User: How can a nanobody grip a site made mostly of loops, where aspartates that favor water sit beside small nonpolar patches? The target is a transmembrane protein from the Rhizobium/Agrobacterium group, possibly just one domain.

Target: MLSPRNHSRQTDTPMDPSIAPASRAAAVTPNDTAIVGARALYIGTAGDVAIAPRRDMDPVIFKSVPAGTILPVHAAIVALTGTTASNIIALF

Starting nanobody: EVQLVESGGGLVQPGRSLTLSCAASGFSVSNYNGGWYRQAPGKQRELVAAIYPRSTYYADSVKGRFTISRDNAKNSIYLQMNSLRPEDTALYYCAASDGRRVQSYWGQGTQVTVSS

Computed backbone of the complex, before any changes:
């Protein structure tokens, strides 16, 4: 409580790459087989989003995702089957 | 060359059953995603059921009444619709994926009308 001894060290610490802002982004056309490989998705128009986190997994449907949402889920595939949202941007 | 053809629609009384078929040609439906959608006049298209390699999904409005299945030998996807209700009236579309071309395809639709 007395000293901010760790304050300057926290501001000097390199940002952990796992939590850094995205450095690349690309538009996504939902497709049941095409690999996207995104760290997260931006959902521009509300709707359902079907995401397979890995190529060997079935998609999971995120229902009724609001516009402007960032889904912090790795997306190997953004499936056509089960996705009704649009204006989807992959973040890398 | 590549086609999805839906069939099995028609006019039926409430409480009856129909089986929709979606026959694929020019590509295989084995081990890829497939689905049935429907659209009633003046409404948005909705996913009714999906079949994934290891699981299935059903819209809340059809759970317990509809069953999606795949027959790899016939290269077809089916929708068994039981206990039909007037609100199931819609144009039903099939969709399926082609992993070799990294493409997904849609059928032309088959009409289901449930009326007393």
């Amino acid at each position: 409580m007395l000293s901010p001894r760790n304050h300057s060290r926290q501001t000097d610490t390199p940002m952990d790459p796992s939590i850094a802002p995205a450095s690349r982004a690309a538009a996504v056309t939902p497709n049941d087989t095409a690999i996207v490989g995104a760290r997260a998705l931006y959902i521009g128009t509300a709707g359902d989003v079907a995401i397979a986190p890995r190529r060997d997994m079935d998609p999971v449907i995120f229902k009724s995702v609001p516009a402007g949402t960032i889904l912090p889920v790795h997306a190997a595939i953004v499936a056509l089957t089960g996705t009704t949202a649009s204006n989807i941007i992959a973040l890398f | 060359e590549v086609q999805l053809v839906e069939s099995g629609g028609g006019l039926v009384q409430p409480g009856r059953s129909l089986t929709l078929s979606c026959a694929a040609s020019g590509f295989s439906v084995s081990n890829y995603n497939g689905g049935w959608y429907r659209q009633a006049p003046g409404k948005q298209r909705e996913l009714v059921a999906a079949i994934y390699p290891r699981s299935t999904y059903y819209a809340d409005s059809v759970k317990g009444r509809f069953t999606i299945s795949r027959d790899n030998a016939k290269n077809s996807i089916y929708l068994q619709m039981n206990s039909l209700r007037p609100e199931d009236t819609a144009l039903y579309y099939c969709a399926a994926s082609d992993g070799r071309r990294v493409q997904s395809y849609w059928g032309q639709g088959t009409q289901v009308t449930v009326s007393s």

Advisor: In general, it must cover those patches while replacing the hydrogen bonds that water supplies. All structures and outcomes here are a model's predictions, plausible but unverified. Numbering is sequential along each chain, without an antibody scheme. Each mutant is compared with the parent sequence, the best binder so far, and only improvements carry forward.

User: Do S to Y at position 55 and S to N at 104 strengthen binding? In CDR2, S55 hydrogen-bonds to target D58; in CDR3, S104 grazes target D32 and L80.

Advisor: No, predicted binding weakens greatly, with no reliable placement. Tyrosine may not fit against target D58, though either swap could be responsible.

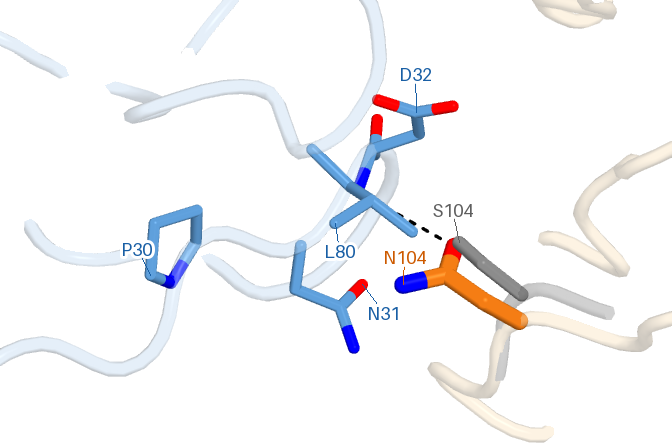
S to N at position 104 near target D32 and L80, with the old side chain gray, the new orange and the target blue. Here and below, any dashes link polar atoms that lie close in one sampled model; the discussion ignores those that don't recur across predictions.

User: Do Y to N at position 52 and D to L at 98 reduce affinity? Binder Y52 covers target D58, P59 and T81 and hydrogen-bonds to T81's backbone; binder D98 brushes target T33.

Advisor: Yes, modelled affinity drops sharply, and no convincing complex forms. Losing the ring's broad contact is a plausible cause.

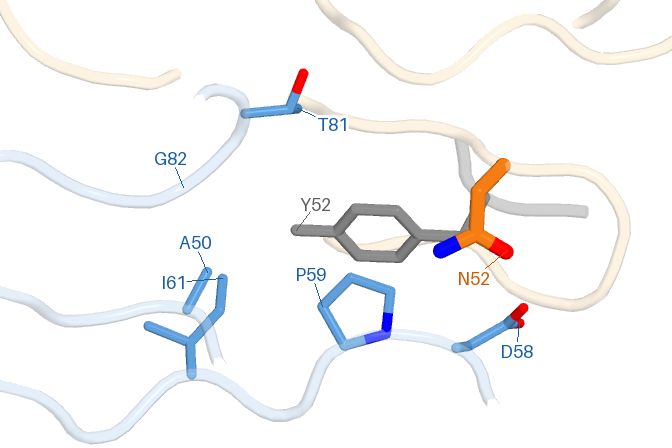
Y to N at position 52, overlaid on the parent's pose, near target D58, P59 and T81.

User: Would Y to A at position 32 and Q to T at 103 mature affinity? In CDR1, Y32 rests on target T33, which binder Q103 only skims.

Advisor: No, they erode predicted affinity. Neither new residue keeps a lasting contact, binder Y57 loses its hydrogen bond to target K63, and binder V102 leaves target T33 and A34. The interface may loosen beyond the swapped positions.

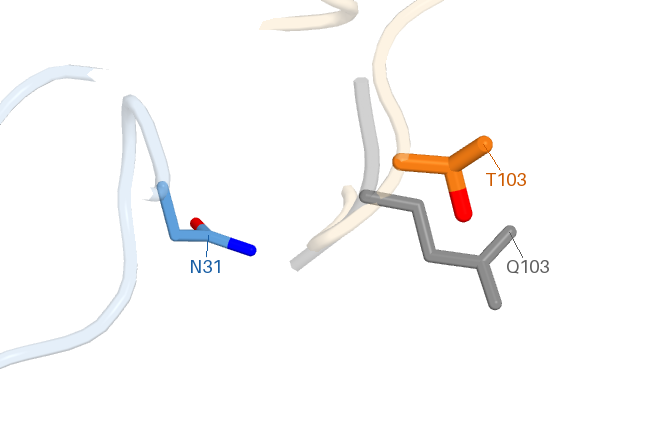
Q to T at position 103, near target N31.

User: Would a mutant with N to R at position 33 and Y to V at 52 outcompete the parent sequence? Binder N33 hydrogen-bonds to target D32, and Y52 covers the patch around target P59.

Advisor: No, it is expected to lose badly, and it finds no dependable pose. Arginine could pair with aspartate, but it may not fit, or valine may cover too little.

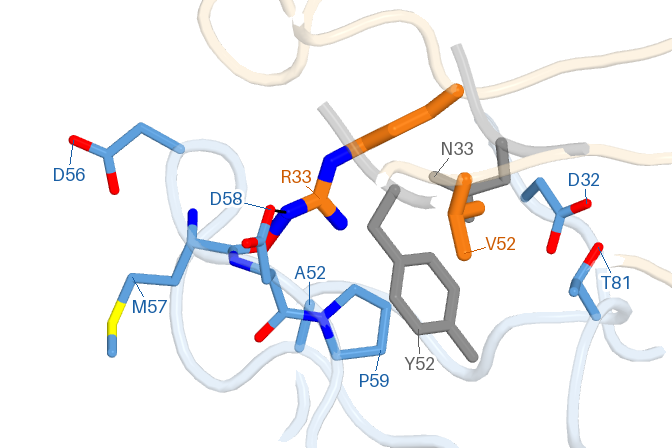
N to R at position 33 and Y to V at 52, near target D32, D58 and P59.

User: Do R to K at position 54, D to E at 98 and S to T at 104 hurt or help? Binder R54 forms a salt bridge with target D58 and hydrogen-bonds to target D56's backbone; the other two make marginal contact.

Advisor: They hurt predicted binding severely, and the binder docks differently. Its K54 keeps only a backbone hydrogen bond to target D58, E98 has no stable partner, and T104 meets target T33. Lysine perhaps cannot reproduce arginine's spread of hydrogen bonds.

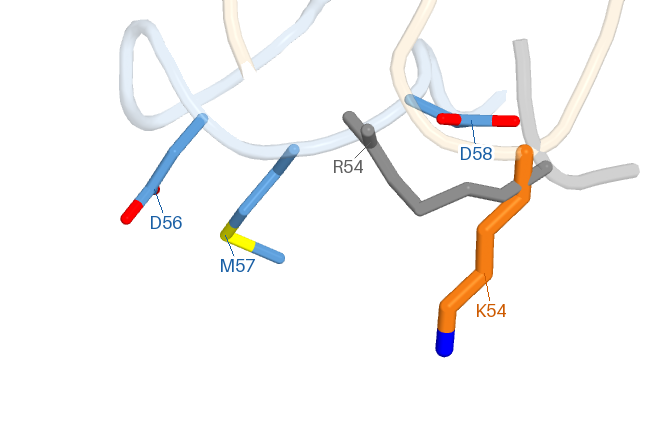
R to K at position 54, near target D56 and D58.

User: Does G to Q at position 34 give stronger binding? This CDR1 glycine scarcely reaches target T81.

Advisor: No, computed binding weakens. Glutamine gains no contact, and binder V102 slips off target T33. The added bulk may disturb the binder's own packing.

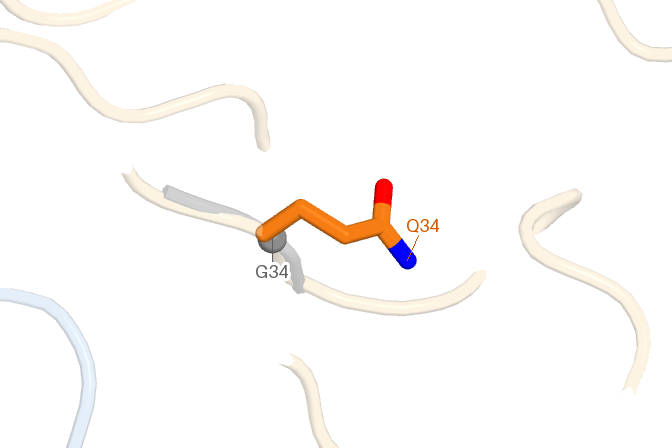
G to Q at position 34, with no target residue close enough to draw.

User: Does G to Y at position 99 lower affinity? This CDR3 glycine brushes target T33.

Advisor: Yes, predicted affinity falls steeply, leaving the pose uncertain. A large ring may crowd or reshape the loop.

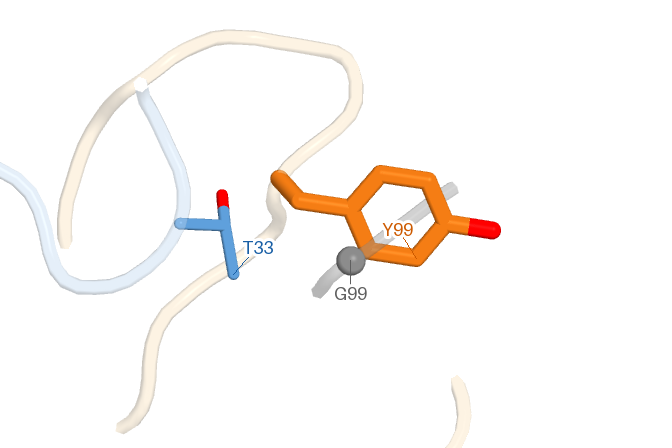
G to Y at position 99, overlaid on the parent's pose, near target T33.

User: Would Y to F at position 52 count as affinity maturation? The tyrosine lies on target D58, P59 and T81, hydrogen-bonding to T81's backbone.

Advisor: Yes, predicted affinity improves, and this becomes the parent sequence. Phenylalanine keeps the packing without the hydrogen bond, suggesting that the hydroxyl does not repay the cost of shedding water.

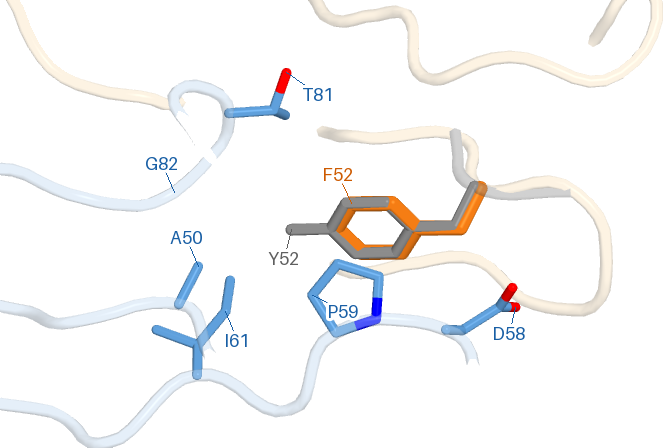
Y to F at position 52, near target D58, P59 and T81.

User: Would Y to T at position 32, N to Y at 33 and S to R at 104 outcompete that parent? The old residues respectively rest on target T33, hydrogen-bond to target D32, and graze target D32 and L80.

Advisor: Yes, the mutant is expected to win, and all three swaps carry forward. Binder T32 has no steady partner, but Y33 lies against target D32, P59 and A79. Binder R104 forms a salt bridge with target D32, leans on L80 and hydrogen-bonds to T81. Framework L47 also reaches target T81, while binder R54 packs less against target D58. Wider coverage and charge pairing probably help, though no swap is isolated.

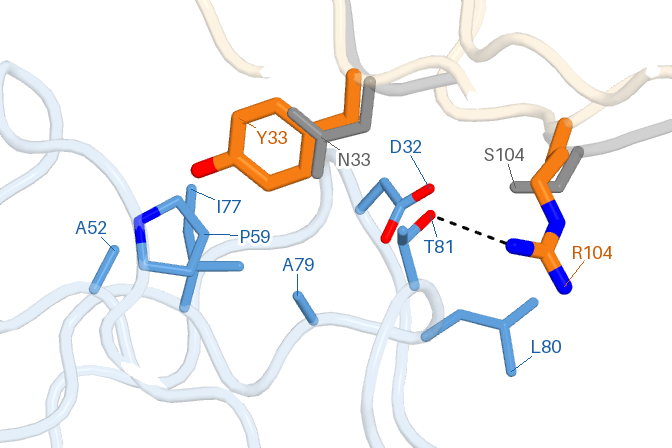
N to Y at position 33 and S to R at 104, near target D32, P59, A79 and L80.

User: Say whether Y to W at position 33, F to Y at 52 and V to G at 102 hurt or help. Both old rings touch target P59, and the valine rests on target T33 and A34.

Advisor: They hurt greatly in the model. Yet binder W33 adds target I77 and T81, Y52 regains its hydrogen bond, and binder D60 forms a salt bridge with target K63. Although G102 gives up valine's packing, the contacts do not explain so large a loss.

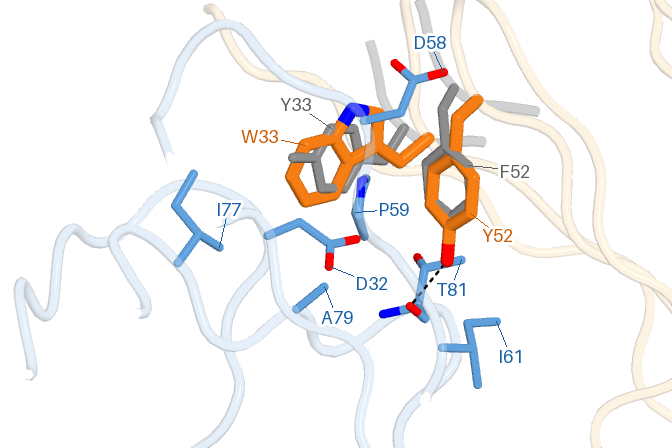
Y to W at position 33 and F to Y at 52, near target P59, I77 and T81.

User: Does P to K at position 53 strengthen binding? This CDR2 proline skims target D58.

Advisor: No, predicted binding is much weaker. Lysine gains nothing, the pose shifts, and binder R104 loses its hydrogen bond to target T81. Proline probably holds the loop in shape.

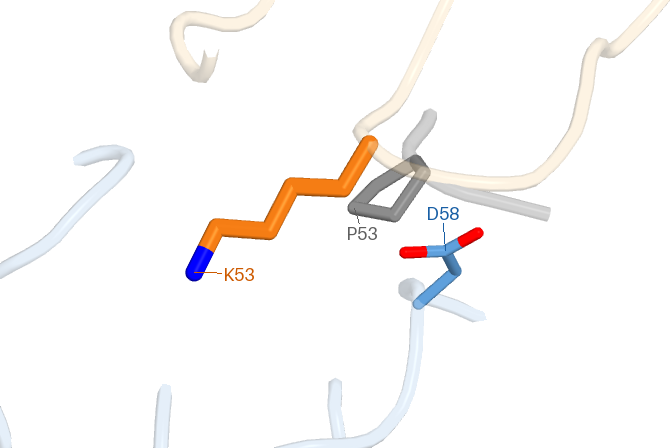
P to K at position 53, near target D58.

User: Does S to N at position 97 reduce affinity? This CDR3 serine sits against target D32 and hydrogen-bonds to it.

Advisor: Yes, computed affinity decreases. Asparagine keeps both interactions, while target T81 trades binder L47 for Y33. These contacts offer no clear explanation.

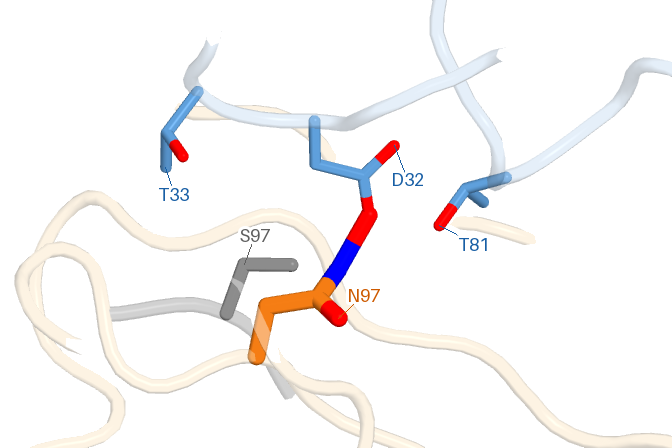
S to N at position 97, near target D32, T33 and T81.

User: Would F to N at position 52, R to K at 54 and S to F at 55 mature affinity? All three old residues contact target D58.

Advisor: No, predicted affinity erodes badly, with no credible pose. The swaps probably dismantle both the packing and the hydrogen bonding around that aspartate.

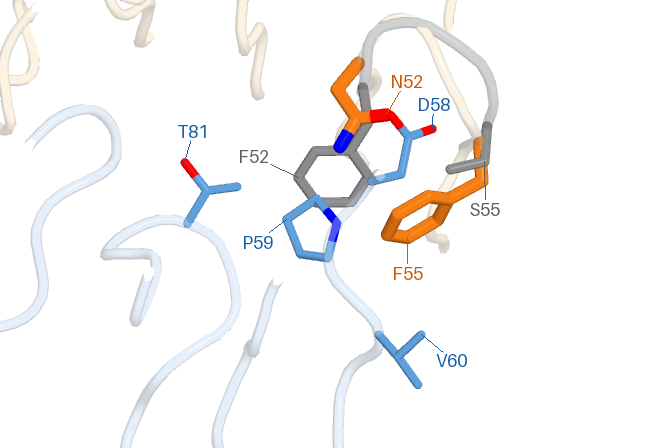
F to N at position 52 and S to F at 55, overlaid on the parent's pose, near target D58 and P59.

User: Would S to M at position 97, D to G at 98 and R to I at 104 outcompete the parent sequence? Binder S97 and R104 engage target D32; binder D98 brushes target T33.

Advisor: No, this mutant is expected to lose heavily, and its placement is unresolved. Nonpolar side chains would plausibly deprive target D32 of its polar partners.

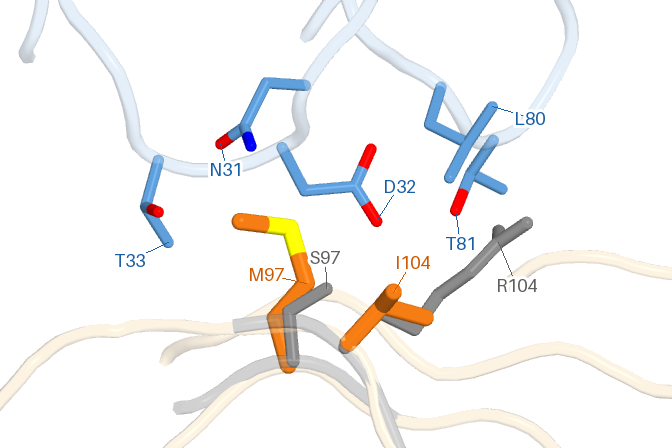
S to M at position 97 and R to I at 104, overlaid on the parent's pose, near target D32 and L80.

User: Do F to K at position 52 and P to R at 53 help or hurt? The ring covers target D58, P59 and T81, and the proline grazes D58.

Advisor: They hurt predicted binding severely, leaving no trustworthy pose. Positive charge near an acidic loop apparently cannot replace shape and rigidity.

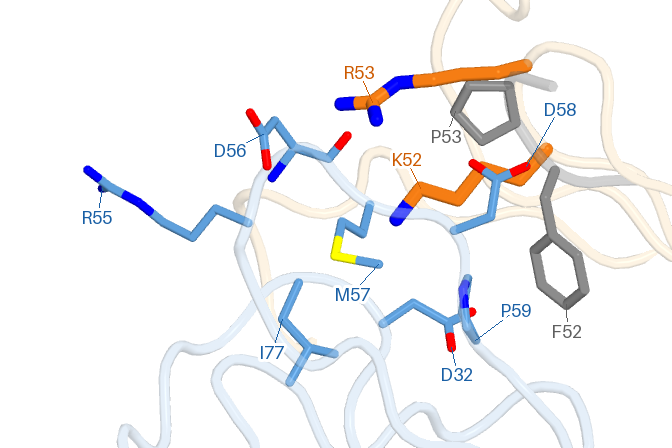
F to K at position 52 and P to R at 53, overlaid on the parent's pose, near target D56, D58 and P59.

User: Do G to S at position 99 and V to G at 102 bring stronger binding? The glycine skims target T33; the valine rests on target T33 and A34.

Advisor: Yes, stronger binding is predicted, and both swaps are kept. Binder S99 just grazes target T33, G102 grazes target N31 and T33, and L47 leaves target T81. The contacts do not account for the gain; CDR3 may simply be less strained.

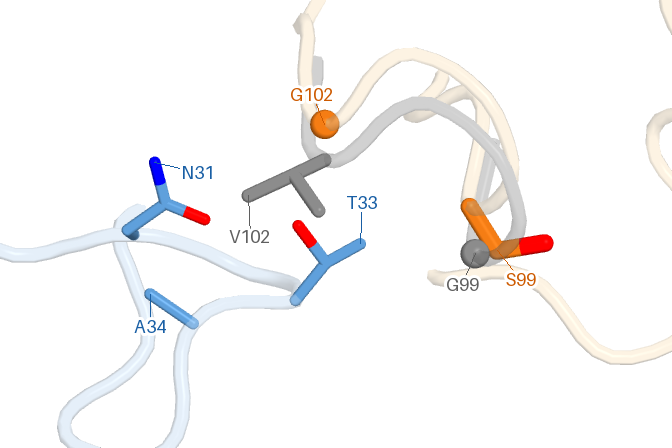
G to S at position 99 and V to G at 102, near target N31, T33 and A34.

User: Which design is best overall, and what does this target want?

Advisor: That last mutant, predicted to bind far better than the start, carries T32, Y33, F52, S99, G102 and R104: EVQLVESGGGLVQPGRSLTLSCAASGFSVSNTYGGWYRQAPGKQRELVAAIFPRSTYYADSVKGRFTISRDNAKNSIYLQMNSLRPEDTALYYCAASDSRRGQRYWGQGTQVTVSS

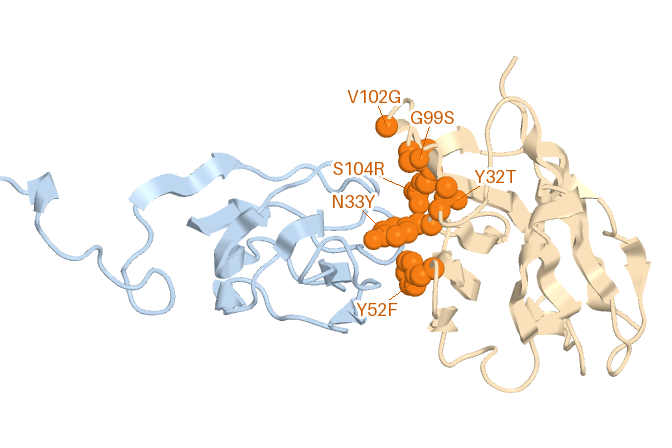
The final complex, with the target pale blue, the binder pale orange and side chains that differ from the start as orange spheres.

The predictions favor aromatic rings beside target P59, with tyrosine at binder position 33 and phenylalanine at 52. They also favor polar partners for the aspartates: binder R54 and S55 for target D58, and a small serine at 97 for target D32. Binder R104 holds target L80 and T81, although its salt bridge is not evident in the final model, and binder Y57 engages target I61 and K63.

They disfavor bulky replacements at binder positions 34 and 99, asparagine at 97, and lysine in place of P53. Mutants lacking the ring at 52 or the aspartates' partners also fare poorly, though always alongside other swaps. Preserving loop shape appears to count for more than simply adding contacts or positive charge.